The target is a heavy metal transporter from Actinomycetes, or possibly just one domain of it. Our antibody Fv sits on a site made mostly of loops, with the start of a helix and a little strand.

Target sequence: MSTQTFHATGLTCGHCASAVQEELTALDGVEGAEVTVVKDGASTIVVTTVRDLGQDEVSAALDEAGGYELVTPLGA

Starting Fv: VH: QVQLQQSAAELARPGASVKMSCKASGYISTNYGFHWVKQRPGQGLEWIGYIIPNYGAAEYNQNFKDKTTLTADKSSSTAYMQLNSLTSEDSAVYYCARRDDDGEEIYWGQGTLVTVSA VL: DIVLTQSPASLAVSLGQRATISCRASESVSFGGENDLNWFQQTPGQPPKLLIYGASNLASGVPARFSGSGSGTDFSLNIHPMEEDDTAMYFCQQDFTVQMTFGGGTKLEIK

Folding the sequences together gives this model.
């Protein structure tokens, strides 16, 4: 079991965080997700998994949750 | 102490484009958005959007999506806004703003006046 | 977009009295006990200044004579006692959605 950290824009409140948690925990191998909302910045999503998640499946889950955008720090 | 310095006033003709800047001095995180706000003379405030320098990621007011392009330079803590296809409706003061990391204070630039005339 | 309607558009208040400005949202800006409604003050020729965040929290350096209240769709800014320096425009603003909006503004002046 390991953790992965992702960042997303567009989240504004606890409802957004709950929707993201729901979509991510529905993915195969995901044990949990913790979301820290930053309204005017990049929110942090820490996922506990038994496998590595791909960016495409995380992006699709974020889009399904509320059209949130997966983002990566520049120079990564 | 953080200060936001905006670029000088612009005089432009209809159909042109202008690009303005907002540079932060002092320590500031690159993880929060630099917001842009429009205010026409004697009018209220309109939120344009924000850009997060660390990600190069922007969020736009849908009414400004086709009018504006937001960019940033992470290394210089500078945000940019380009206004395209200028009309007289774009004549306004444009403010940049950035909240402190605790959210208890907002730093504002002095504003950039854009005047669009034939 | 969430429309914020301020009332009144203009208000004159005697020194030392109470000024009350209302902001009504077209849909709720509250979730889980949090109210995503902020208040700004703007004097002519100056950028706006944050007064109140989260409906009722004073921003850094703002005097205690400013206060905010409300939840859901109905919010108020109170100034008591009214002082000469409080002559300004006042705007409410919601950040409940990423499509942030401002109220139309209220002009406050000494009677």
């Amino acid at each position: 079991m390991s953790t992965q950290t992702f960042h997303a824009t567009g989240l504004t409140c606890g409802h957004c965080a709950s929707a993201v948690q729901e979509e991510l925990t529905a993915l195969d191998g995901v044990e949990g997700a913790e979301v820290t909302v930053v309204k005017d910045g990049a929110s942090t999503i820490v996922v506990t998994t038994v496998r590595d998640l791909g960016q495409d499946e995380v992006s699709a889950a974020l889009d399904e949750a509320g059209g949130y955008e997966l983002v990566t720090p520049l120079g990564a | 102490q953080v200060q936001l310095q905006q670029s000088a006033a612009e005089l432009a003709r209809p159909g042109a484009s202008v690009k303005m800047s907002c540079k932060a001095s002092g320590y500031i995180s690159t993880n929060y958005g630099f917001h842009w706000v429009k205010q026409r003379p004697g009018q209220g405030l309109e939120w344009i959007g924000y850009i997060i320098p660390n990600y190069g990621a922007a969020e736009y007011n849908q009414n400004f999506k086709d009018k504006t392009t937001l960019t940033a330079d992470k290394s210089s803590s500078t945000a940019y806004m380009q206004l395209n296809s200028l009309t007289s409706e774009d004549s306004a003061v444009y403010y940049c703003a950035r909240r402190d990391d605790d959210g208890e204070e907002i730093y504002w630039g002095q504003g950039t006046l854009v005047t669009v005339s034939a | 977009d969430i429309v914020l309607t301020q009332s009144p558009a203009s208000l004159a208040v005697s020194l030392g009295q109470r000024a009350t400005i209302s902001c009504r949202a077209s849909e709720s800006v509250s979730f889980g006990g949090e109210n995503d409604l902020n208040w700004f003050q703007q004097t002519p020729g100056q950028p706006p200044k944050l007064l109140i965040y989260g409906a009722s929290n004073l921003a850094s350096g703002v005097p205690a004579r400013f206060s905010g209240s409300g939840s859901g769709t109905d919010f108020s800014l109170n100034i008591h006692p009214m002082e000469e320096d409080d002559t300004a425009m006042y705007f409410c603003q919601q950040d409940f959605t990423v499509q942030m909006t401002f109220g139309g503004g209220t002009k406050l002046e000494i009677k």

All structures and binding effects here, however plausible, are computed rather than measured. Antibody residues carry HC or LC for heavy or light chain and are numbered sequentially along each; unprefixed residues are the target's.

The first mutant is HC His35→Arg/LC Asp95→Tyr. The histidine hydrogen-bonds to Asp40, and the aspartate forms a salt bridge with Lys39. According to the prediction, the pair makes the binder worse at holding the target. The arginine pairs with Asp40, but the tyrosine only rests against Lys39, so the lost charge partner may be the cost. The starting Fv remains the working design.

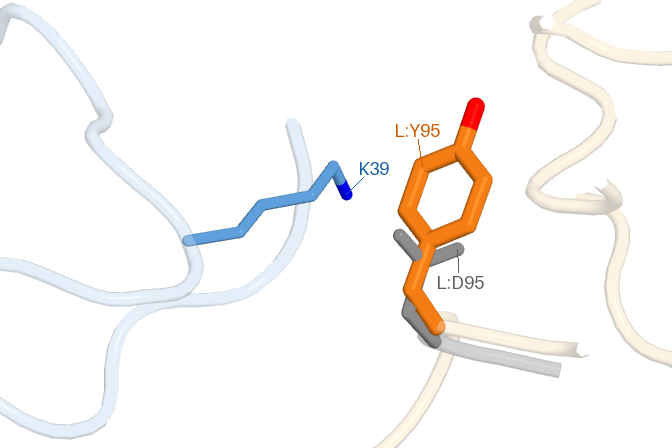
LC Asp95→Tyr beside Lys39, with the old side chain gray, the new one orange and the target blue. These views use one predicted model apiece and draw its polar contacts as dashes; only those that persist from model to model count as bonds in the text.

In LC Phe31→Tyr/LC Met100→Tyr, the phenylalanine lies against Gly14 and His15, while the methionine has no steady contact. This mutant is expected to strengthen the complex. LC Tyr31 keeps the ring contacts and hydrogen-bonds to Ser18, and LC Tyr100 bonds to Asp40. Either new hydroxyl could be responsible, and both changes enter the working design.

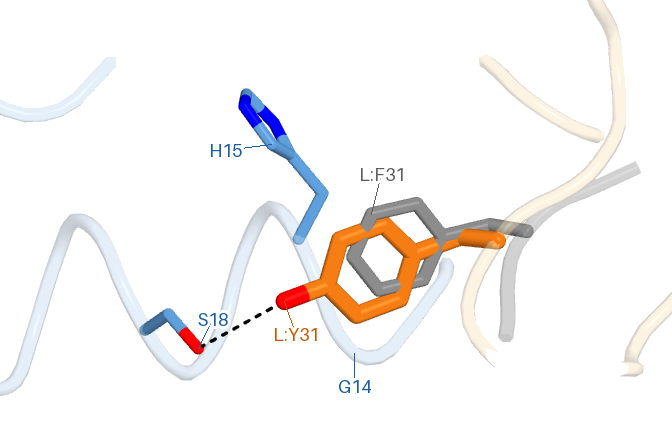
LC Phe31→Tyr with Gly14, His15 and Ser18.

HC Tyr50→Arg/HC Gly56→Ser/LC Tyr31→Trp replaces a ring against Asp40, a glycine grazing Leu74 and the partner of Ser18. Scoring suggests much poorer binding. The serine meets Leu74, but the arginine leaves Asp40, the tryptophan covers Ser18 without bonding to it, and HC Glu59 loses Thr9 and Gly10. Those losses probably outweigh the added surface, and we keep none of it.

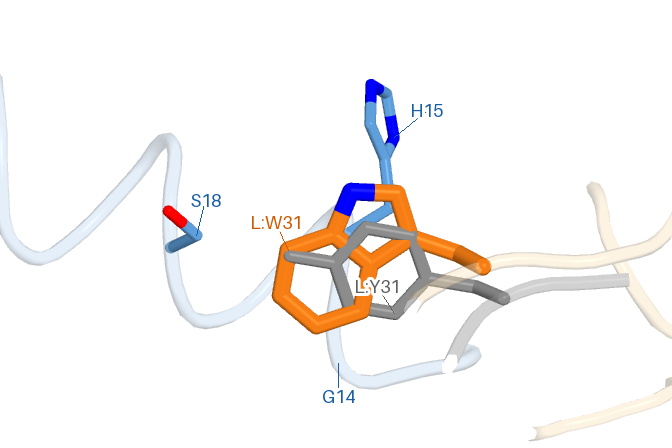
LC Tyr31→Trp with Gly14, His15 and Ser18.

Next is HC Asn31→Glu/HC Asn54→Ala. The first asparagine skims Asp40, Gly41 and Ala42; the second makes a backbone hydrogen bond with Leu74. The prediction is that the binder holds the target better. The contacts are unchanged and don't explain why. Both changes carry forward.

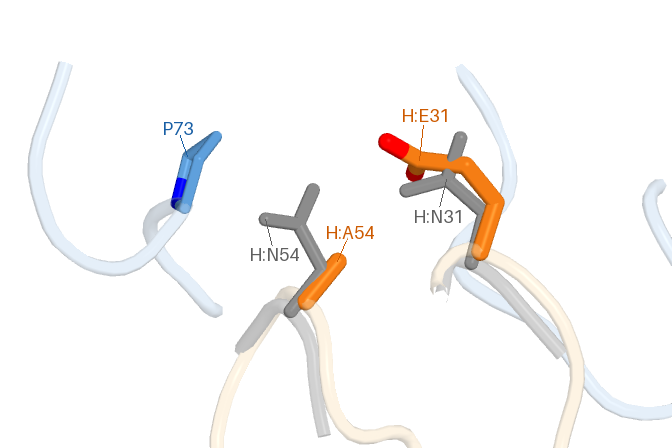
HC Asn31→Glu/HC Asn54→Ala, with Pro73 drawn.

HC Tyr32→Val/HC Ala57→Pro alters residues resting on Val38 and Val71, respectively. We expect a much weaker complex. The proline keeps Val71 and adds Glu69, but the valine falls short of Val38, and HC Glu59 loses its bond to Gly10. Removing the ring or constraining the loop could each do harm, so the working design stands.

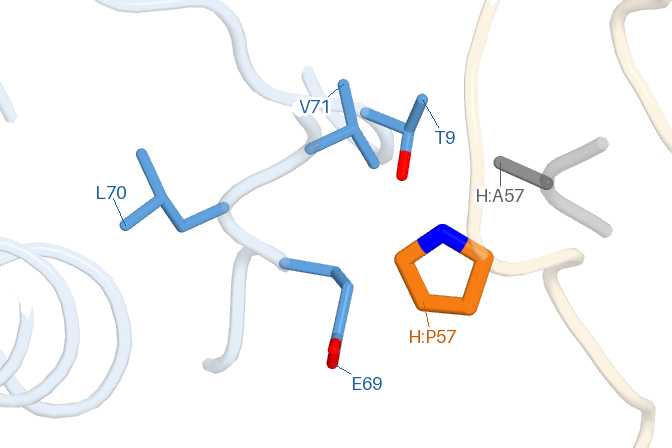
HC Ala57→Pro with Thr9, Glu69, Leu70 and Val71.

Then comes LC Asp36→Tyr/LC Phe96→Tyr/LC Val98→Lys. The aspartate pairs with Lys39, the phenylalanine touches Cys13 and bonds through its backbone to Thr12, and the valine meets Gly10. Scoring suggests better binding. LC Tyr36 trades the salt bridge for packing against Cys13 and Lys39, LC Tyr96 preserves the old contacts, and LC Lys98 adds a bond to the Gly67 backbone. The broader coverage plausibly helps, though no change can be credited alone. All three are adopted.

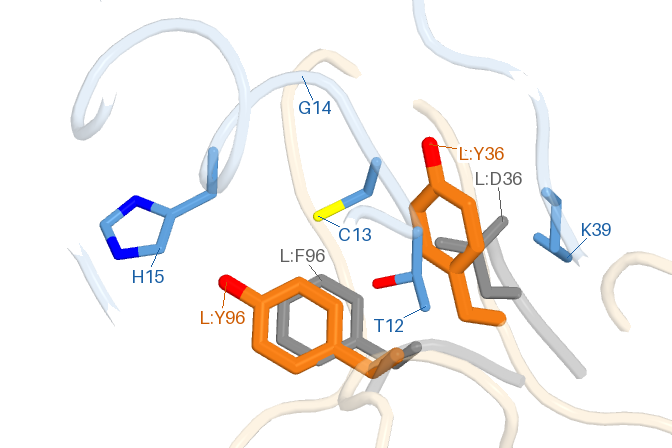
LC Asp36→Tyr/LC Phe96→Tyr with Thr12, Cys13, Gly14, His15 and Lys39.

HC Gly33→Tyr/HC Ala54→Phe puts rings on residues whose backbones bond to Asp40 and Leu74. By the prediction, the binder is about as good as before. Both bonds survive; the tyrosine also reaches Thr9, Gly10 and Gly41, and the phenylalanine Pro73. However, HC Tyr32, HC Tyr50 and HC Tyr55 each give up some packing, so gains and losses seem to cancel. Neither change is kept.

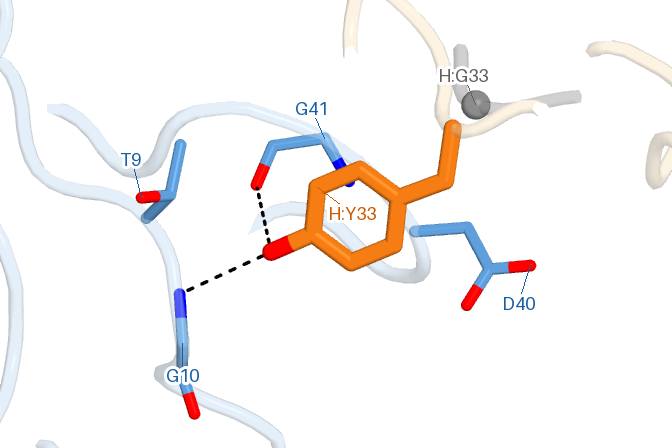
HC Gly33→Tyr with Thr9, Gly10, Asp40 and Gly41.

In HC Tyr55→Lys/LC Tyr96→Ser, the first ring spans His7, Ala42, Val71, Thr72 and Pro73, and the second covers Cys13. The complex is expected to weaken greatly. The lysine retains only Ala42 and the serine only the backbone bond to Thr12. The HC Ala54 bond to Leu74 and the HC Arg99 salt bridge to Asp40 also go. Presumably neither a flexible chain nor a short one replaces a broad aromatic face, and both tyrosines stay.

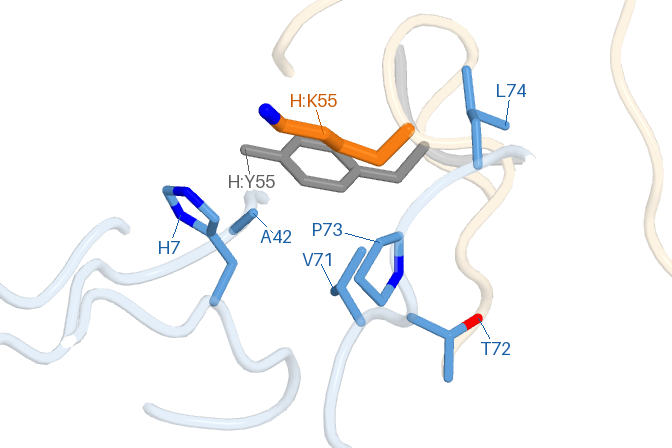
HC Tyr55→Lys with His7, Ala42 and Val71 through Leu74.

HC Pro53→Phe/HC Glu59→Leu changes a proline brushing Leu74 and a glutamate hydrogen-bonded to Thr9 and the Gly10 backbone. Scoring suggests essentially unchanged binding. The phenylalanine remains peripheral, the leucine simply leans on Thr9, and LC Lys98 picks up the Gly66 backbone. The glutamate's bonds therefore look dispensable in this setting, but the working design stays as it is.

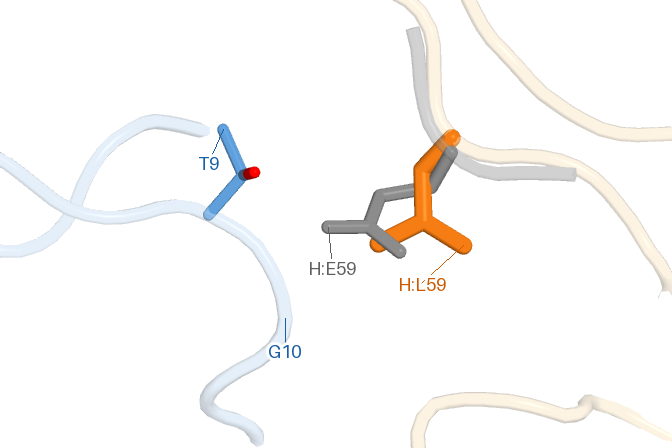
HC Glu59→Leu with Thr9 and Gly10.

LC Asp95→Glu/LC Lys98→Arg preserves the charges of the residues engaging Lys39 and Gly10/Gly67. According to the prediction, the binder holds the target less well. The glutamate keeps the salt bridge and the arginine bonds to both Gly66 and Gly67, yet LC Tyr36 comes off Lys39 and HC Ala57 off Val71. The larger side chains may disturb the fit, and we leave them out.

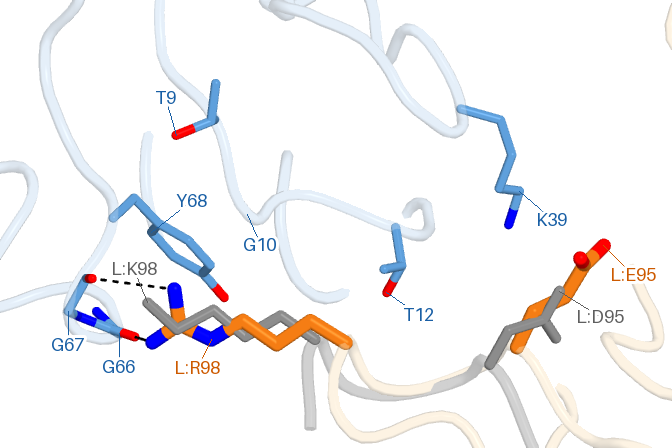
LC Asp95→Glu/LC Lys98→Arg with Thr9, Gly10, Thr12, Lys39 and Gly66 through Tyr68.

HC His35→Asn/LC Asp95→Gln/LC Thr97→Leu replaces partners of Asp40 and Lys39, plus a threonine just grazing Thr12. A far weaker complex is expected. The model cannot place this Fv reliably, so there are no new contacts to read. Disturbing both charged residues' partners at once is a plausible cause, and the mutant is dropped.

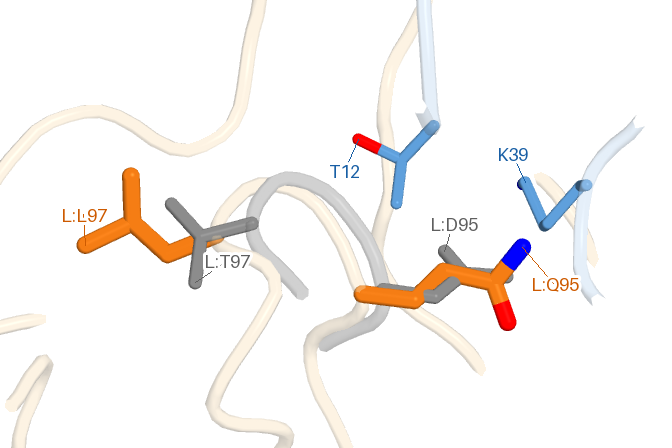
LC Asp95→Gln/LC Thr97→Leu, laid onto the working design's pose, with Thr12 and Lys39.

HC Ala57→Phe/LC Asp95→Gln acts on the contact with Val71 and the salt bridge to Lys39. Scoring points to much poorer binding. The pose shifts: the phenylalanine still meets Val71, but the glutamine ends up near Gly75 and Ala76, while HC Tyr50 loses Asp40 and HC Glu59 loses Thr9. Either the added bulk or the missing charge might displace the Fv. We keep neither.

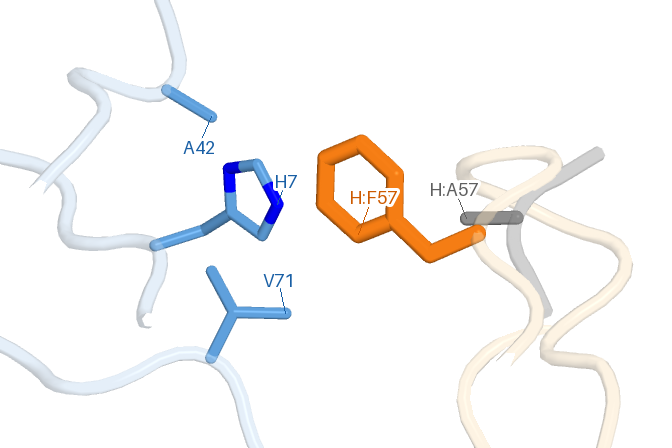
HC Ala57→Phe with His7, Ala42 and Val71, the earlier binder laid onto the mutant's pose.

In HC Tyr32→Phe/HC His35→Ser/LC Tyr100→Phe, the first residue touches Val38, the other two hydrogen-bond to Asp40, and the last also meets Thr12. The prediction makes the binder far worse at holding the target. No trustworthy pose emerges, but a buried carboxylate generally needs hydrogen-bond donors, and stripping them from Asp40 could well be the trouble. The working design is retained.

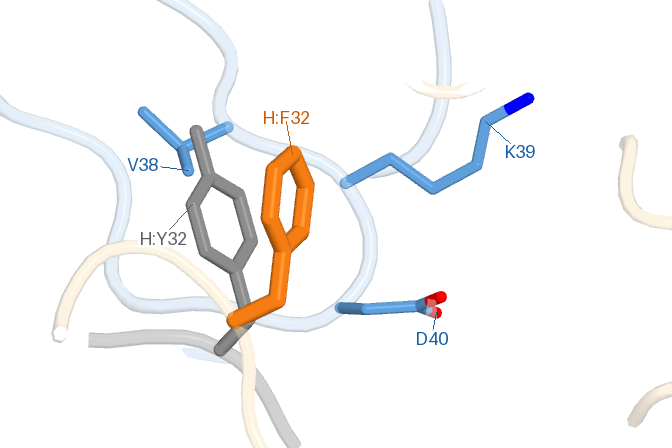
HC Tyr32→Phe, laid onto the working design's pose, with Val38, Lys39 and Asp40.

HC Glu104→Thr/LC Gly32→Asp/LC Tyr36→Asp changes two residues without steady contacts and the ring against Cys13 and Lys39. This is expected to leave the complex about as strong. The first two still make no steady contact, and LC Asp36 regains its salt bridge to Lys39, while HC Arg99 loses its own to Asp40. Ring and acid appear roughly interchangeable here, and nothing carries forward.

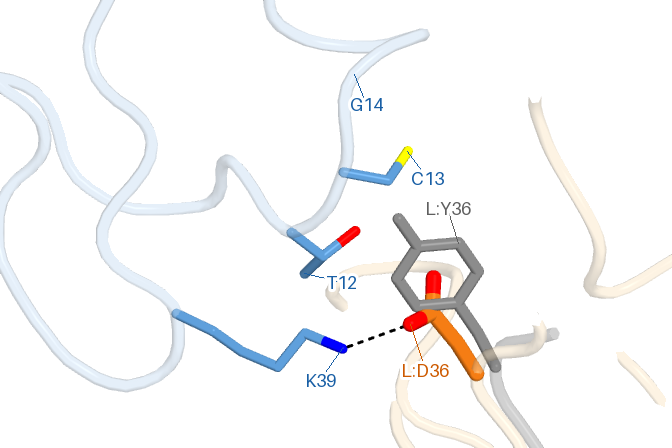
LC Tyr36→Asp with Thr12, Cys13, Gly14 and Lys39.

HC Ile106→Tyr/LC Tyr36→Asp/LC Gln99→Pro combines that same reversion with changes at two other residues lacking steady contacts. Scoring suggests much poorer binding. The aspartate again pairs with Lys39 and the new tyrosine skims Asp40, but LC Lys98 loses Gly67 and HC Ala57 loses Val71. Since the previous mutant tolerates the aspartate, suspicion falls on the bulky tyrosine or on the proline reshaping its loop. The mutant is set aside.

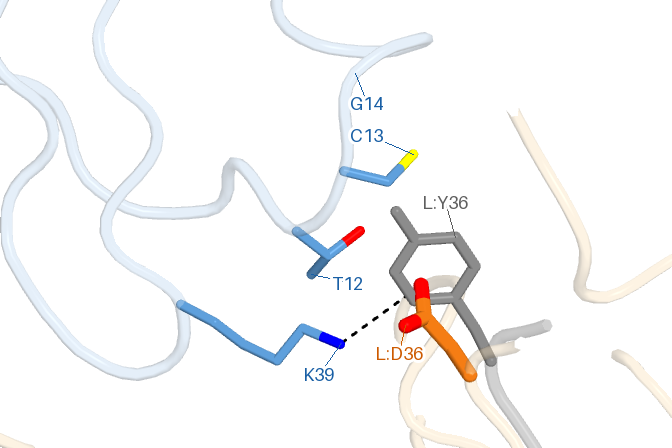
LC Tyr36→Asp in this mutant, with Thr12, Cys13, Gly14 and Lys39.

The best design overall carries HC Asn31→Glu/HC Asn54→Ala and LC Phe31→Tyr/LC Asp36→Tyr/LC Phe96→Tyr/LC Val98→Lys/LC Met100→Tyr. It is predicted to bind far better than the start, with a confidently modelled interface.

Final Fv: VH: QVQLQQSAAELARPGASVKMSCKASGYISTEYGFHWVKQRPGQGLEWIGYIIPAYGAAEYNQNFKDKTTLTADKSSSTAYMQLNSLTSEDSAVYYCARRDDDGEEIYWGQGTLVTVSA VL: DIVLTQSPASLAVSLGQRATISCRASESVSYGGENYLNWFQQTPGQPPKLLIYGASNLASGVPARFSGSGSGTDFSLNIHPMEEDDTAMYFCQQDYTKQYTFGGGTKLEIK

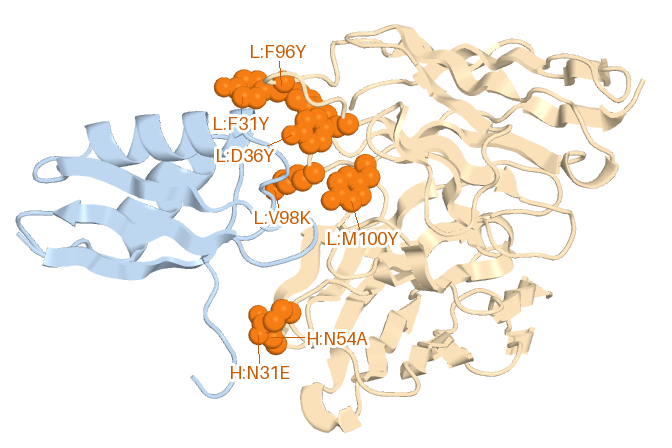
The whole final complex, target pale blue and binder pale orange, with side chains that differ from the start as orange spheres.

The predictions favor a binder built around Lys39 and Asp40, with a short acid at LC 95 for the lysine and HC His35, HC Arg99 and LC Tyr100 as polar partners for the aspartate. Around this center they favor aromatic rings: HC Tyr32 on Val38, HC Tyr50 on Asp40, HC Tyr55 across His7 and Val71 through Pro73, LC Tyr96 on Cys13, and LC Tyr31 over Gly14 and His15 with its hydroxyl at Ser18. Lysine at LC 98 suits the Gly67 backbone, and HC 57 seems best left small. There is latitude at HC 33, HC 54, HC 59 and LC 36.

Although the changes come in groups and individual blame is uncertain, the predictions argue against neutralizing or lengthening LC Asp95, removing the donors around Asp40, giving up the main rings, and putting proline at HC 57 or LC 99.